A phenylalanine on a helix, flanked in the sequence by a leucine and a nearby methionine, marks this site on the phosphocarrier protein HPr from an unclassified Anaerotruncus. The binder is an antibody Fv with a heavy chain (HC) and a light chain (LC).

Target sequence: MKEFHYTIRDELGLHARPASLLVKKAGELSSRIVVVKKGRKVDARRLFGVMSLGIRCGDAIKFKLEGPKEEEEAELLKRFCENTF

Starting design: VH: QVQLVQSGAEVKKPGASVKVSCRASGYTDSLYAISWVRQAPGQGLEWMGWILHVNGQTDYSQKLQGRVTMTTDTSTNTVYMELRTLQSDDTAVYYCARIEEDEDYGSYPSGLDVWGQGTTVTVSS VL: DVVMTQSPLSLPVTLGQPASISCRSSQSLLDSNGNNYLNWFQQGPGQSPRRLIYKASNRSSGVPDRFSGSGSGTDFTLKISRVEAEDVGVYYCMQDHELRFTFGGGTKVEIK

Predicted starting complex, target first:
């Protein structure tokens, strides 16, 4: 299990476009990835699940990764977030 | 089975607005969005936008941005599409159609699997 | 926007004969997970559209097996193995890759 926190910088939050990019990125990785906001957990590969979290600019969220490549994929995902939202 | 039932036909004058409803019945456990698609007489299909039922998040086509507003009433499983500042070329059949979340890995929504019966909107002076 | 181009625009067919409709996208609809975000719809006269095929080749529930979809990336084909009278209408392809949908211009299938 590897986890990290991320604070959303996109002015419109994790809206449809960045949410779609996250879902696509999560599908490319081998780890099981969960997005957590205020105790609510959704699979990062589920677009409408991610969008249902209502993530806004400035919200802090947590990613949890589990799998053989969890360490390296957590770093990849963190860089992806920094460049995308 | 999921059914989408739309409100009845409307006749409007230029400059007016129209609000079409789309009620989902028989739906169950999946998250979904409702897409709106219109078809002018003798023309093809034109995507207008979609709304996520659970929280009302929307995305609109660039062409209609600023004229269209979609809303949701979760207590009645109903979404609404309002098109403002109507012109004669807004005369069309307006369809609602479901976007259901795909269960597959890295899934995006799978097409428009269920369609409403359509609502004819006629804009004439 | 992703532009979808269908051909032919009009397709006169003989009952019992095969039919084939082509759809081309201005950019690849294939993602890194192997999904092609291409759908086919049929709209009979006076009716709502109905989905025939999703993700390029998967037949929707209740769609007869005479309909098949194929293709990948930018080039896609819908085939009807033996046209029946109920198959008349307009066929549309649609991409759903980035949640901003675009339709092809349509192919009118009619009995000659």
């Amino acid at each position: 299990m590897k986890e990290f926190h991320y604070t959303i910088r996109d002015e419109l939050g994790l809206h449809a476009r960045p949410a779609s990019l996250l879902v696509k990125k999560a599908g490319e990785l081998s780890s099981r990835i969960v997005v957590v906001k205020k105790g609510r957990k959704v699979d990062a590969r589920r677009l409408f699940g991610v969008m249902s979290l209502g993530i806004r600019c400035g919200d802090a969220i947590k990613f949890k990764l589990e799998g053989p490549k969890e360490e390296e994929e957590a770093e990849l995902l963190k860089r992806f977030c920094e460049n995308t939202f | 089975q999921v059914q989408l039932v739309q409100s009845g036909a409307e006749v409007k004058k230029p400059g007016a607005s129209v609000k079409v409803s789309c009620r989902a019945s028989g739906y169950t456990d999946s998250l979904y969005a409702i897409s709106w698609v219109r078809q002018a007489p003798g023309q093809g299909l034109e995507w207008m936008g979609w709304i996520l039922h659970v929280n009302g998040q929307t995305d609109y086509s660039q062409k209609l941005q600023g004229r269209v507003t979609m809303t949701t009433d979760t207590s009645t499983n109903t979404v609404y599409m309002e098109l403002r500042t109507l012109q004669s070329d807004d005369t069309a059949v307006y369809y609602c159609a479901r976007i259901e979340e795909d269960e597959d890995y890295g899934s995006y929504p799978s097409g428009l699997d269920v369609w409403g019966q359509g609502t004819t909107v006629t804009v004439s002076s | 926007d992703v532009v979808m181009t269908q051909s032919p625009l009009s397709l006169p067919v003989t009952l019992g004969q095969p039919a084939s409709i082509s759809c081309r996208s201005s950019q690849s609809l294939l993602d890194s997970n192997g999904n092609n975000y291409l759908n086919w719809f049929q709209q009979g006269p006076g009716q709502s559209p109905r989905r025939l095929i999703y993700k390029a080749s998967n037949r929707s529930s209740g769609v007869p097996d005479r309909f098949s979809g194929s293709g990948s990336g930018t080039d896609f084909t819908l085939k009807i193995s033996r046209v029946e009278a109920e198959d008349v209408g307009v066929y549309y392809c649609m991409q759903d890759h980035e949640l901003r949908f675009t339709f092809g211009g349509g192919t009118k299938v009619e009995i000659k």

Numbering runs sequentially along each chain. Residues marked HC or LC are the antibody's, and unmarked ones are the target's. Every structure and change in binding here is computed, and none is checked by experiment.

At the start, HC Leu31, HC Ala33, HC Leu52 and HC Ile99 gather around that phenylalanine, Phe48. Each round is compared with the working design, the best so far.

## Round 1: HC 52 and 103

Problem: What happens with threonine in place of HC Leu52 (CDR-H2) and isoleucine in place of HC Glu103 (CDR-H3)?

Solution: The pair is predicted to diminish binding sharply and is dropped. No reliable pose emerges. HC Leu52 lies against Phe48 and Met51, while HC Glu103 has no lasting contact, so the shorter, more polar threonine is the likelier cause.

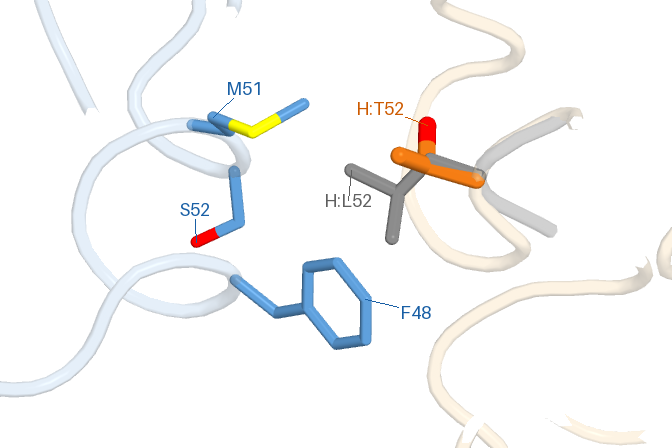
Threonine in place of HC Leu52, overlaid on the earlier pose near Phe48, Met51 and Ser52, with old side chains gray, new ones orange and target residues blue. These views use one predicted model apiece and draw its polar contacts as dashes; some don't hold up in repeat predictions, and the text doesn't count them.

## Round 2: HC 31 and 52, LC 99

Problem: How does the design fare with phenylalanine in place of HC Leu31 (CDR-H1) and LC Leu99 (CDR-L3), and tyrosine in place of HC Leu52?

Solution: The modelled interface deteriorates badly, so the leucines stay. Between them they cover Leu47, Phe48 and Met51. Rigid rings may crowd that patch, but the pose is too uncertain to tell.

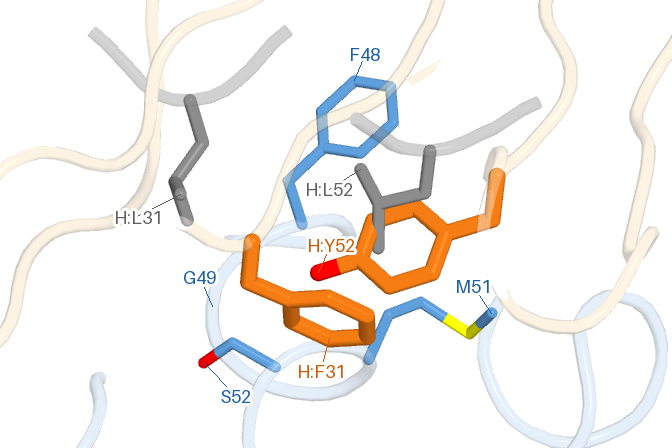
Tyrosine at HC 52 and phenylalanine at HC 31, with Phe48, Gly49, Met51 and Ser52.

## Round 3: HC 32, LC 32

Problem: What follows from leucine in place of HC Tyr32 (CDR-H1) and tyrosine in place of LC Ser32 (CDR-L1)?

Solution: These swaps are predicted to destabilize the complex greatly and are discarded. HC Tyr32 only grazes Phe48, and LC Ser32 hydrogen-bonds to Glu28. A bulky ring might disrupt that bond, though no dependable pose shows it.

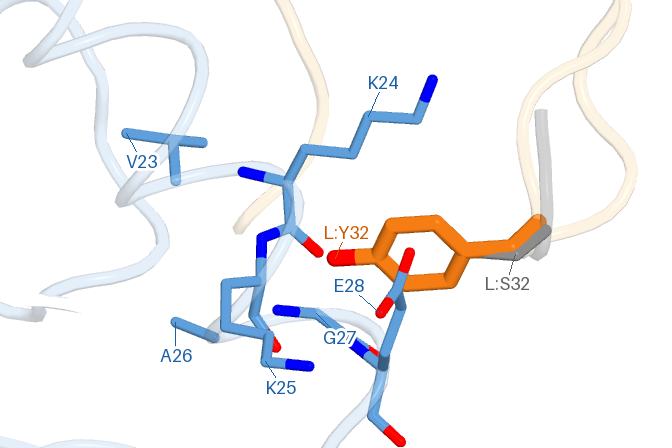
Tyrosine at LC 32, overlaid on the earlier pose beside Val23 through Glu28.

## Round 4: HC 108, LC 97

Problem: What comes of leucine in place of both HC Tyr108 (CDR-H3) and LC His97 (CDR-L3)?

Solution: The modelled interface improves, and both swaps enter the working design. HC Leu108 gives up the tyrosine's hydrogen bond to the Ser20 backbone but still rests on Ser20, Val23 and Lys24. LC 97 brushes Lys24 as before, and LC Asn33 gains a hydrogen bond to that residue's backbone. Leucine may fit this helix face better, though neither swap is tested alone.

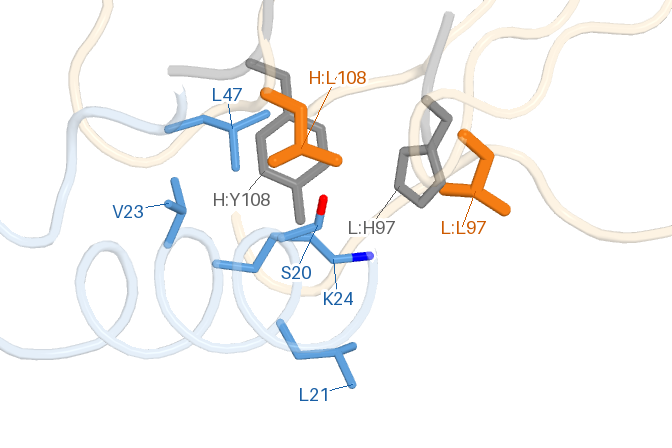
Leucines at HC 108 and LC 97, with Ser20, Leu21, Val23, Lys24 and Leu47.

## Round 5: LC 32 and 98

Problem: What about asparagine in place of LC Ser32 and alanine in place of LC Glu98 (CDR-L3)?

Solution: Predicted binding is essentially unchanged, and neither is kept. Asparagine preserves the hydrogen bond to Glu28 and adds packing. Alanine loses the salt bridge to Arg17, while the HC Asp102 backbone gains a hydrogen bond to Arg46. Gains and losses may cancel.

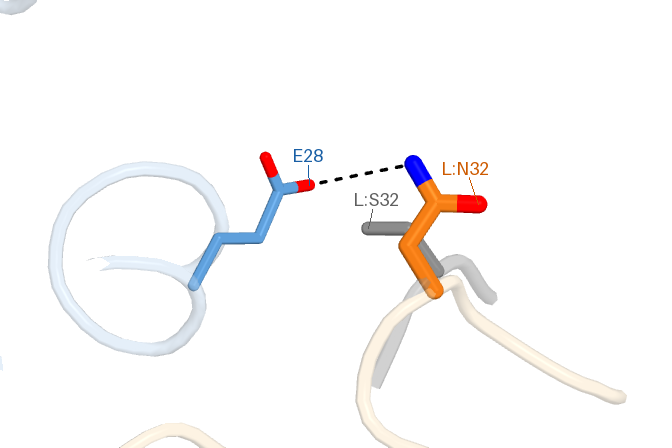
Asparagine at LC 32, with Glu28.

## Round 6: HC 32 and 108

Problem: How does the complex respond to glutamine in place of HC Tyr32 and arginine in place of HC Leu108?

Solution: Modelled binding diminishes steeply, and the working design stands. No trustworthy pose is found. Arginine would bring positive charge against Val23 and Lys24, plausibly a poor match, but losing the HC Tyr32 ring near Phe48 could also matter.

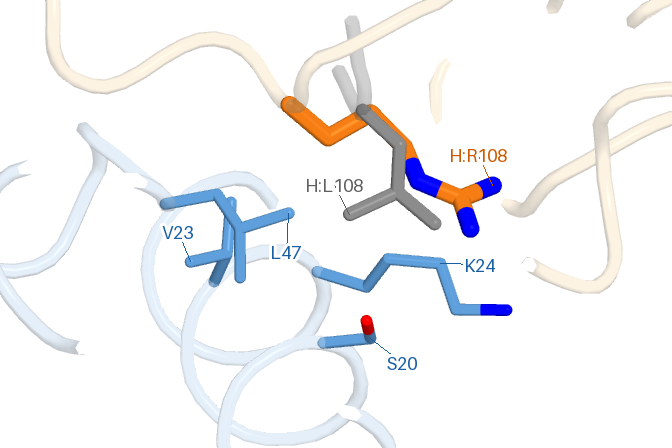
Arginine at HC 108, overlaid on the earlier pose with Ser20, Val23, Lys24 and Leu47.

## Round 7: HC 105, LC 37 and 99

Problem: What results from tryptophan in place of HC Tyr105 (CDR-H3), serine in place of LC Tyr37 (CDR-L1) and proline in place of LC Leu99?

Solution: The trio is predicted to destabilize the complex severely and is set aside. HC Tyr105 leans on Arg45 and Arg46, LC Tyr37 skims Lys24, and LC Leu99 covers Leu47. With the new pose unresolved, no single cause stands out.

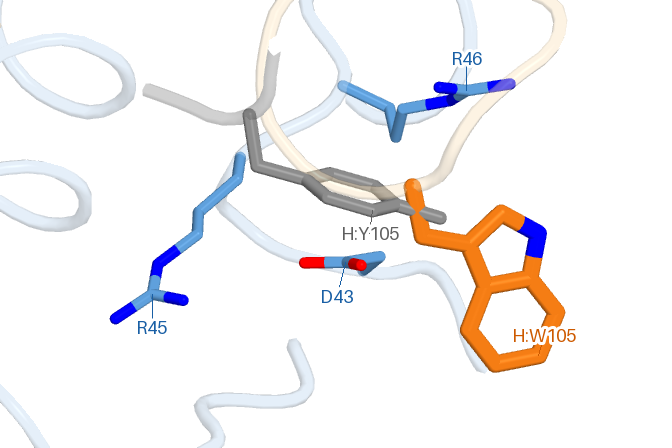
Tryptophan at HC 105, overlaid on the earlier pose with Asp43, Arg45 and Arg46.

## Round 8: HC 57 and 102, LC 33

Problem: What changes with methionine in place of HC Gln57 (CDR-H2), glutamine in place of HC Asp102 (CDR-H3) and valine in place of LC Asn33 (CDR-L1)?

Solution: The modelled interface holds about level, so none is adopted. Methionine packs against Met51 as glutamine does, and HC 102 still just reaches Arg46. Valine forfeits the hydrogen bond to the Lys24 backbone and only grazes Glu28, which could mask a gain elsewhere.

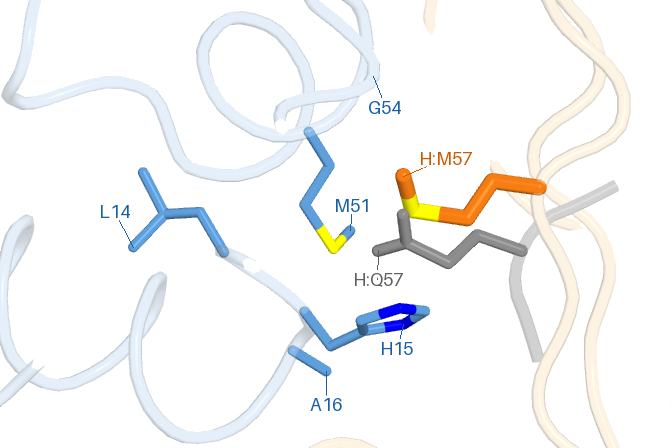
Methionine at HC 57, with Leu14, His15, Ala16, Met51 and Gly54.

## Round 9: HC 103, 105 and 109

Problem: Within CDR-H3, what is the effect of aspartate in place of HC Glu103, proline in place of HC Tyr105 and isoleucine in place of HC Pro109?

Solution: Together they are predicted to boost binding, and all are carried forward. The contacts do not explain it. HC 103 remains unengaged, HC Pro105 keeps Arg45 but loses Arg46, and HC Ile109 meets Leu47 and Phe48 more lightly. HC Gln57 loosens from Met51, and LC Asn33 loses its hydrogen bond. Relocating a proline may favor a better loop shape.

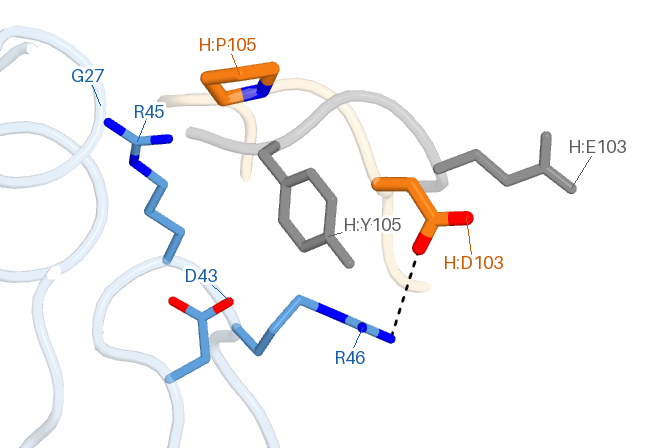
Proline at HC 105 and aspartate at HC 103, with Gly27, Asp43, Arg45 and Arg46.

## Round 10: HC 50 and 54, LC 99

Problem: What happens with methionine in place of HC Trp50 (CDR-H2) and LC Leu99, and threonine in place of HC Val54 (CDR-H2)?

Solution: The modelled interface deteriorates, and the swaps are dropped. LC Met99 still covers Leu47, but HC Met50 loses the tryptophan's hold on Ala16 and Met51, and HC Thr54 hardly reaches Ser52. The broad ring probably fills space that methionine cannot.

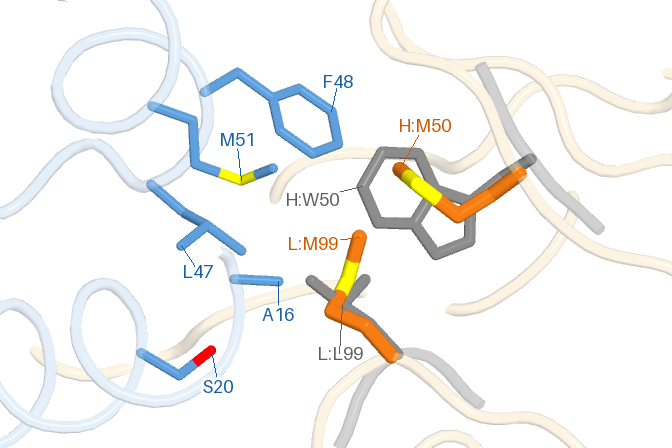
Methionines at LC 99 and HC 50, with Ala16, Ser20, Leu47, Phe48 and Met51.

## Round 11: HC 33 and 57

Problem: What follows from methionine in place of both HC Ala33 (CDR-H1) and HC Gln57?

Solution: The pair is predicted to stabilize the complex and joins the working design. Alanine touches only Phe48, whereas HC Met33 reaches Met51 too, and HC Met57 firms up a faint contact with Met51. HC Leu52 shifts from Phe48 to Ser52, HC Asn55 hydrogen-bonds to the Ser52 backbone, and HC Ile109 settles on Phe48. Flexible nonpolar side chains seem to fill out this patch, although HC Met57 brings no net gain among the swaps of round 8.

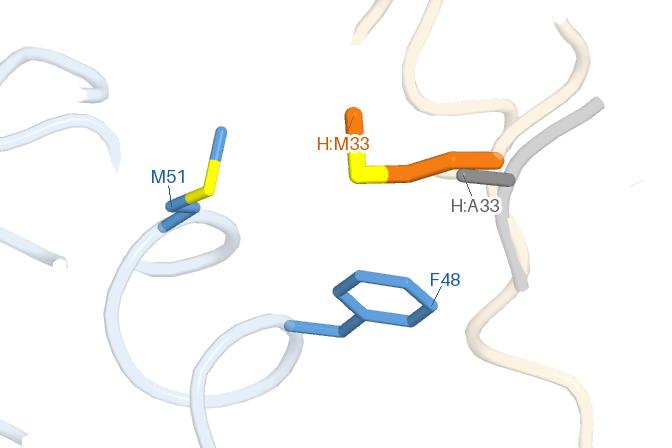
Methionine at HC 33, with Phe48 and Met51.

## Round 12: HC 31, 105 and 106

Problem: How does the design fare with isoleucine in place of HC Leu31, leucine in place of HC Pro105 and glutamine in place of HC Gly106 (CDR-H3)?

Solution: Predicted binding diminishes greatly, so nothing is kept. Isoleucine retains Phe48 but loses Gly49. HC Leu105 leaves Arg45 and merely brushes Gly27, HC Gln106 loses the glycine's light contacts, and HC Leu108 slips off Leu47. Removing both proline and glycine may reshape the loop.

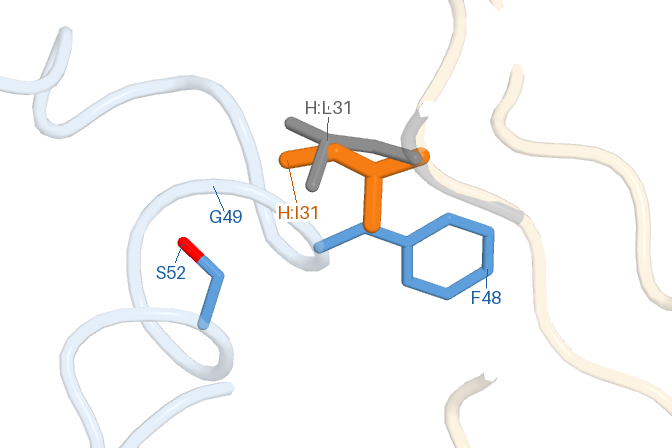
Isoleucine at HC 31, with Phe48, Gly49 and Ser52.

## Round 13: HC 31, LC 31 and 99

Problem: What comes of phenylalanine in place of HC Leu31, proline in place of LC Asp31 (CDR-L1) and tyrosine in place of LC Leu99?

Solution: A large destabilization is predicted, and the working design stands. Yet HC Phe31 adds Ser52 to its contacts, LC Tyr99 adds Ala16 and Ser20, and LC 31 still grazes Lys24. HC Leu108 does lose Leu47. As in round 2, the rings may crowd the interface, but the contacts leave the size of the loss unexplained.

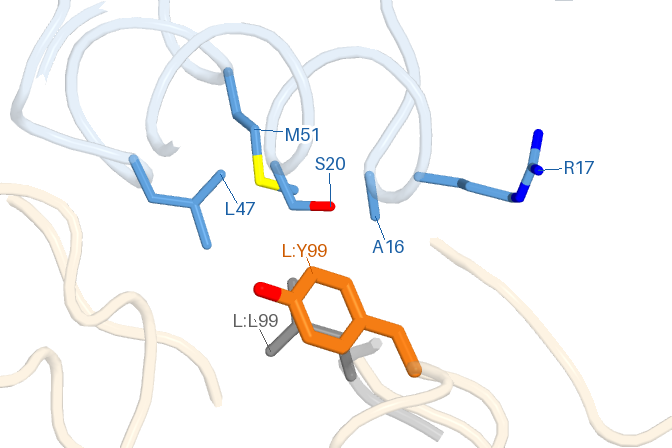
Tyrosine at LC 99, with Ala16, Arg17, Ser20, Leu47 and Met51.

## Round 14: HC 33, 57 and 108

Problem: What about alanine in place of HC Met33, glutamine in place of HC Met57 and tyrosine in place of HC Leu108?

Solution: The modelled interface deteriorates sharply, and these returns to the starting residues are rejected. HC 33 loses Met51 and HC 57 nearly does, while HC Tyr108 touches the same residues as leucine. HC Asn55, HC Pro105 and HC Ile109 lose their holds on Ser52, Arg45 and Phe48, respectively. This supports rounds 4 and 11 without isolating any swap.

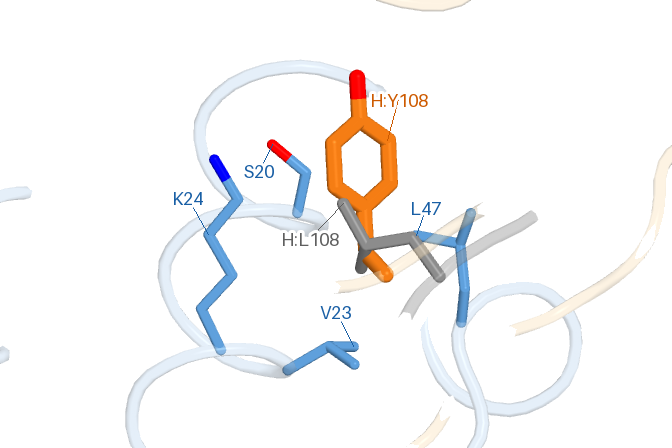
Tyrosine at HC 108, with Ser20, Val23, Lys24 and Leu47.

## Round 15: HC 29, LC 31

Problem: What results from glycine in place of HC Asp29 (CDR-H1) and glutamate in place of LC Asp31?

Solution: The swaps are predicted to diminish binding and are left behind. The longer glutamate turns a glancing contact with Lys24 into a salt bridge, and HC 29 has no stable contact either way. These contacts do not explain the loss, though glycine might loosen CDR-H1.

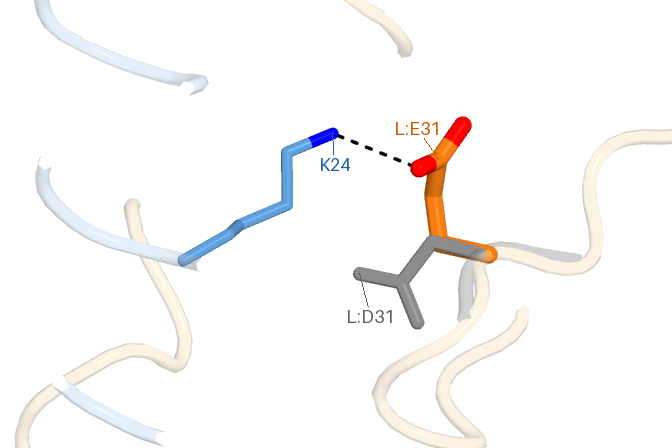
Glutamate at LC 31, with Lys24.

## Round 16: HC 106, LC 33

Problem: How does the complex respond to tyrosine in place of HC Gly106 and glycine in place of LC Asn33?

Solution: It is predicted to be less stable, so both are dropped. Tyrosine packs against Gly27 and Glu28 and hydrogen-bonds to their backbones. However, LC 33 loses its faint contacts with Lys24 and Glu28, and HC Trp50 loses Ala16. The new contacts may come at the cost of a shifted fit.

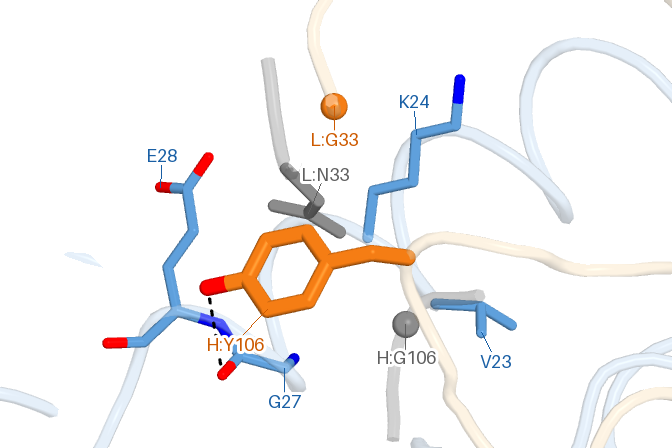
Tyrosine at HC 106 and glycine at LC 33, with Val23, Lys24, Gly27 and Glu28.

## Round 17: HC 32 and 109

Problem: What changes with glycine in place of HC Tyr32 and threonine in place of HC Ile109?

Solution: Modelled binding diminishes, and neither is adopted. Both positions keep their contacts with Phe48, and HC Gly106 gains a backbone hydrogen bond to Arg45. But HC Leu31 leaves Phe48 and HC Leu52 leaves Ser52. HC Tyr32 may brace its loop, and threonine offers Phe48 a less hydrophobic partner.

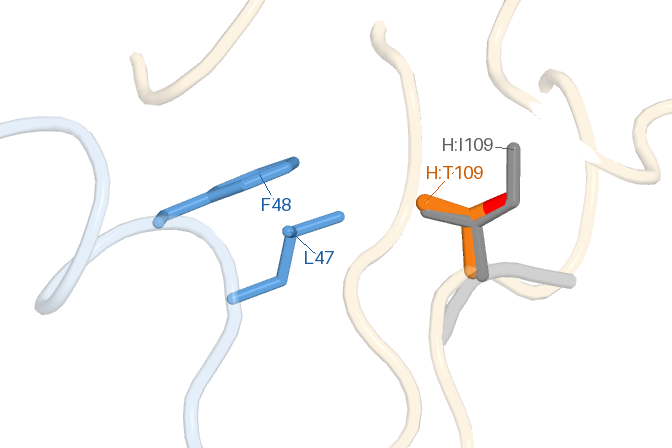
Threonine at HC 109, with Leu47 and Phe48.

## What this target wants

The best design comes from round 11 and is predicted to bind far better than the start. It carries HC Met33, HC Met57, HC Asp103, HC Pro105, HC Leu108, HC Ile109 and LC Leu97.

Final design: VH: QVQLVQSGAEVKKPGASVKVSCRASGYTDSLYMISWVRQAPGQGLEWMGWILHVNGMTDYSQKLQGRVTMTTDTSTNTVYMELRTLQSDDTAVYYCARIEEDDDPGSLISGLDVWGQGTTVTVSS VL: DVVMTQSPLSLPVTLGQPASISCRSSQSLLDSNGNNYLNWFQQGPGQSPRRLIYKASNRSSGVPDRFSGSGSGTDFTLKISRVEAEDVGVYYCMQDLELRFTFGGGTKVEIK

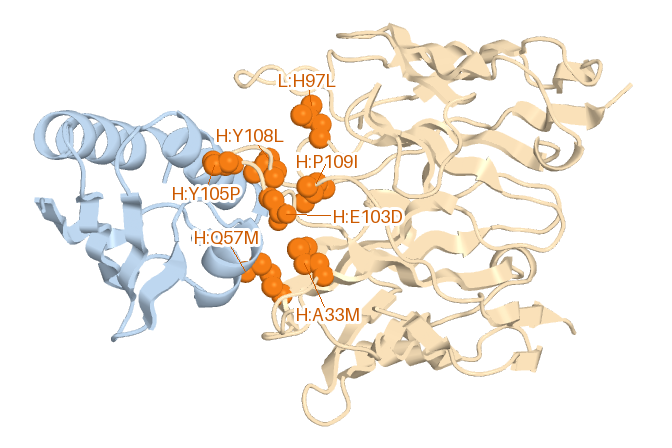
The final complex, with the target pale blue, the binder pale orange and side chains that differ from the start as orange spheres.

The predictions favor a close, largely aliphatic cover for the hydrophobic patch. HC Leu31, HC Met33, HC Ile99 and HC Ile109 surround Phe48. HC Met33, HC Leu52, HC Met57 and the ring of HC Trp50 enclose Met51. LC Leu99 and HC Leu108 cover Leu47, with the latter also lying along Ser20, Val23 and Lys24.

Polar partners line the edge. HC Glu101 pairs with Arg46 and hydrogen-bonds to the backbone of Leu47 and Phe48, while HC Asn55 bonds to that of Met51 and Ser52, though neither is varied here. LC Glu98 pairs with Arg17 but appears less essential.

The predictions also favor keeping HC Tyr32, HC Pro105 and HC Gly106, possibly for loop shape. They argue against rings at HC 31, HC 52, HC 108 and LC 99, smaller side chains at HC 50 and HC 52, and positive charge at HC 108. Because the swaps come in groups, each preference is an inference, and an added contact alone is no assurance of better predicted binding.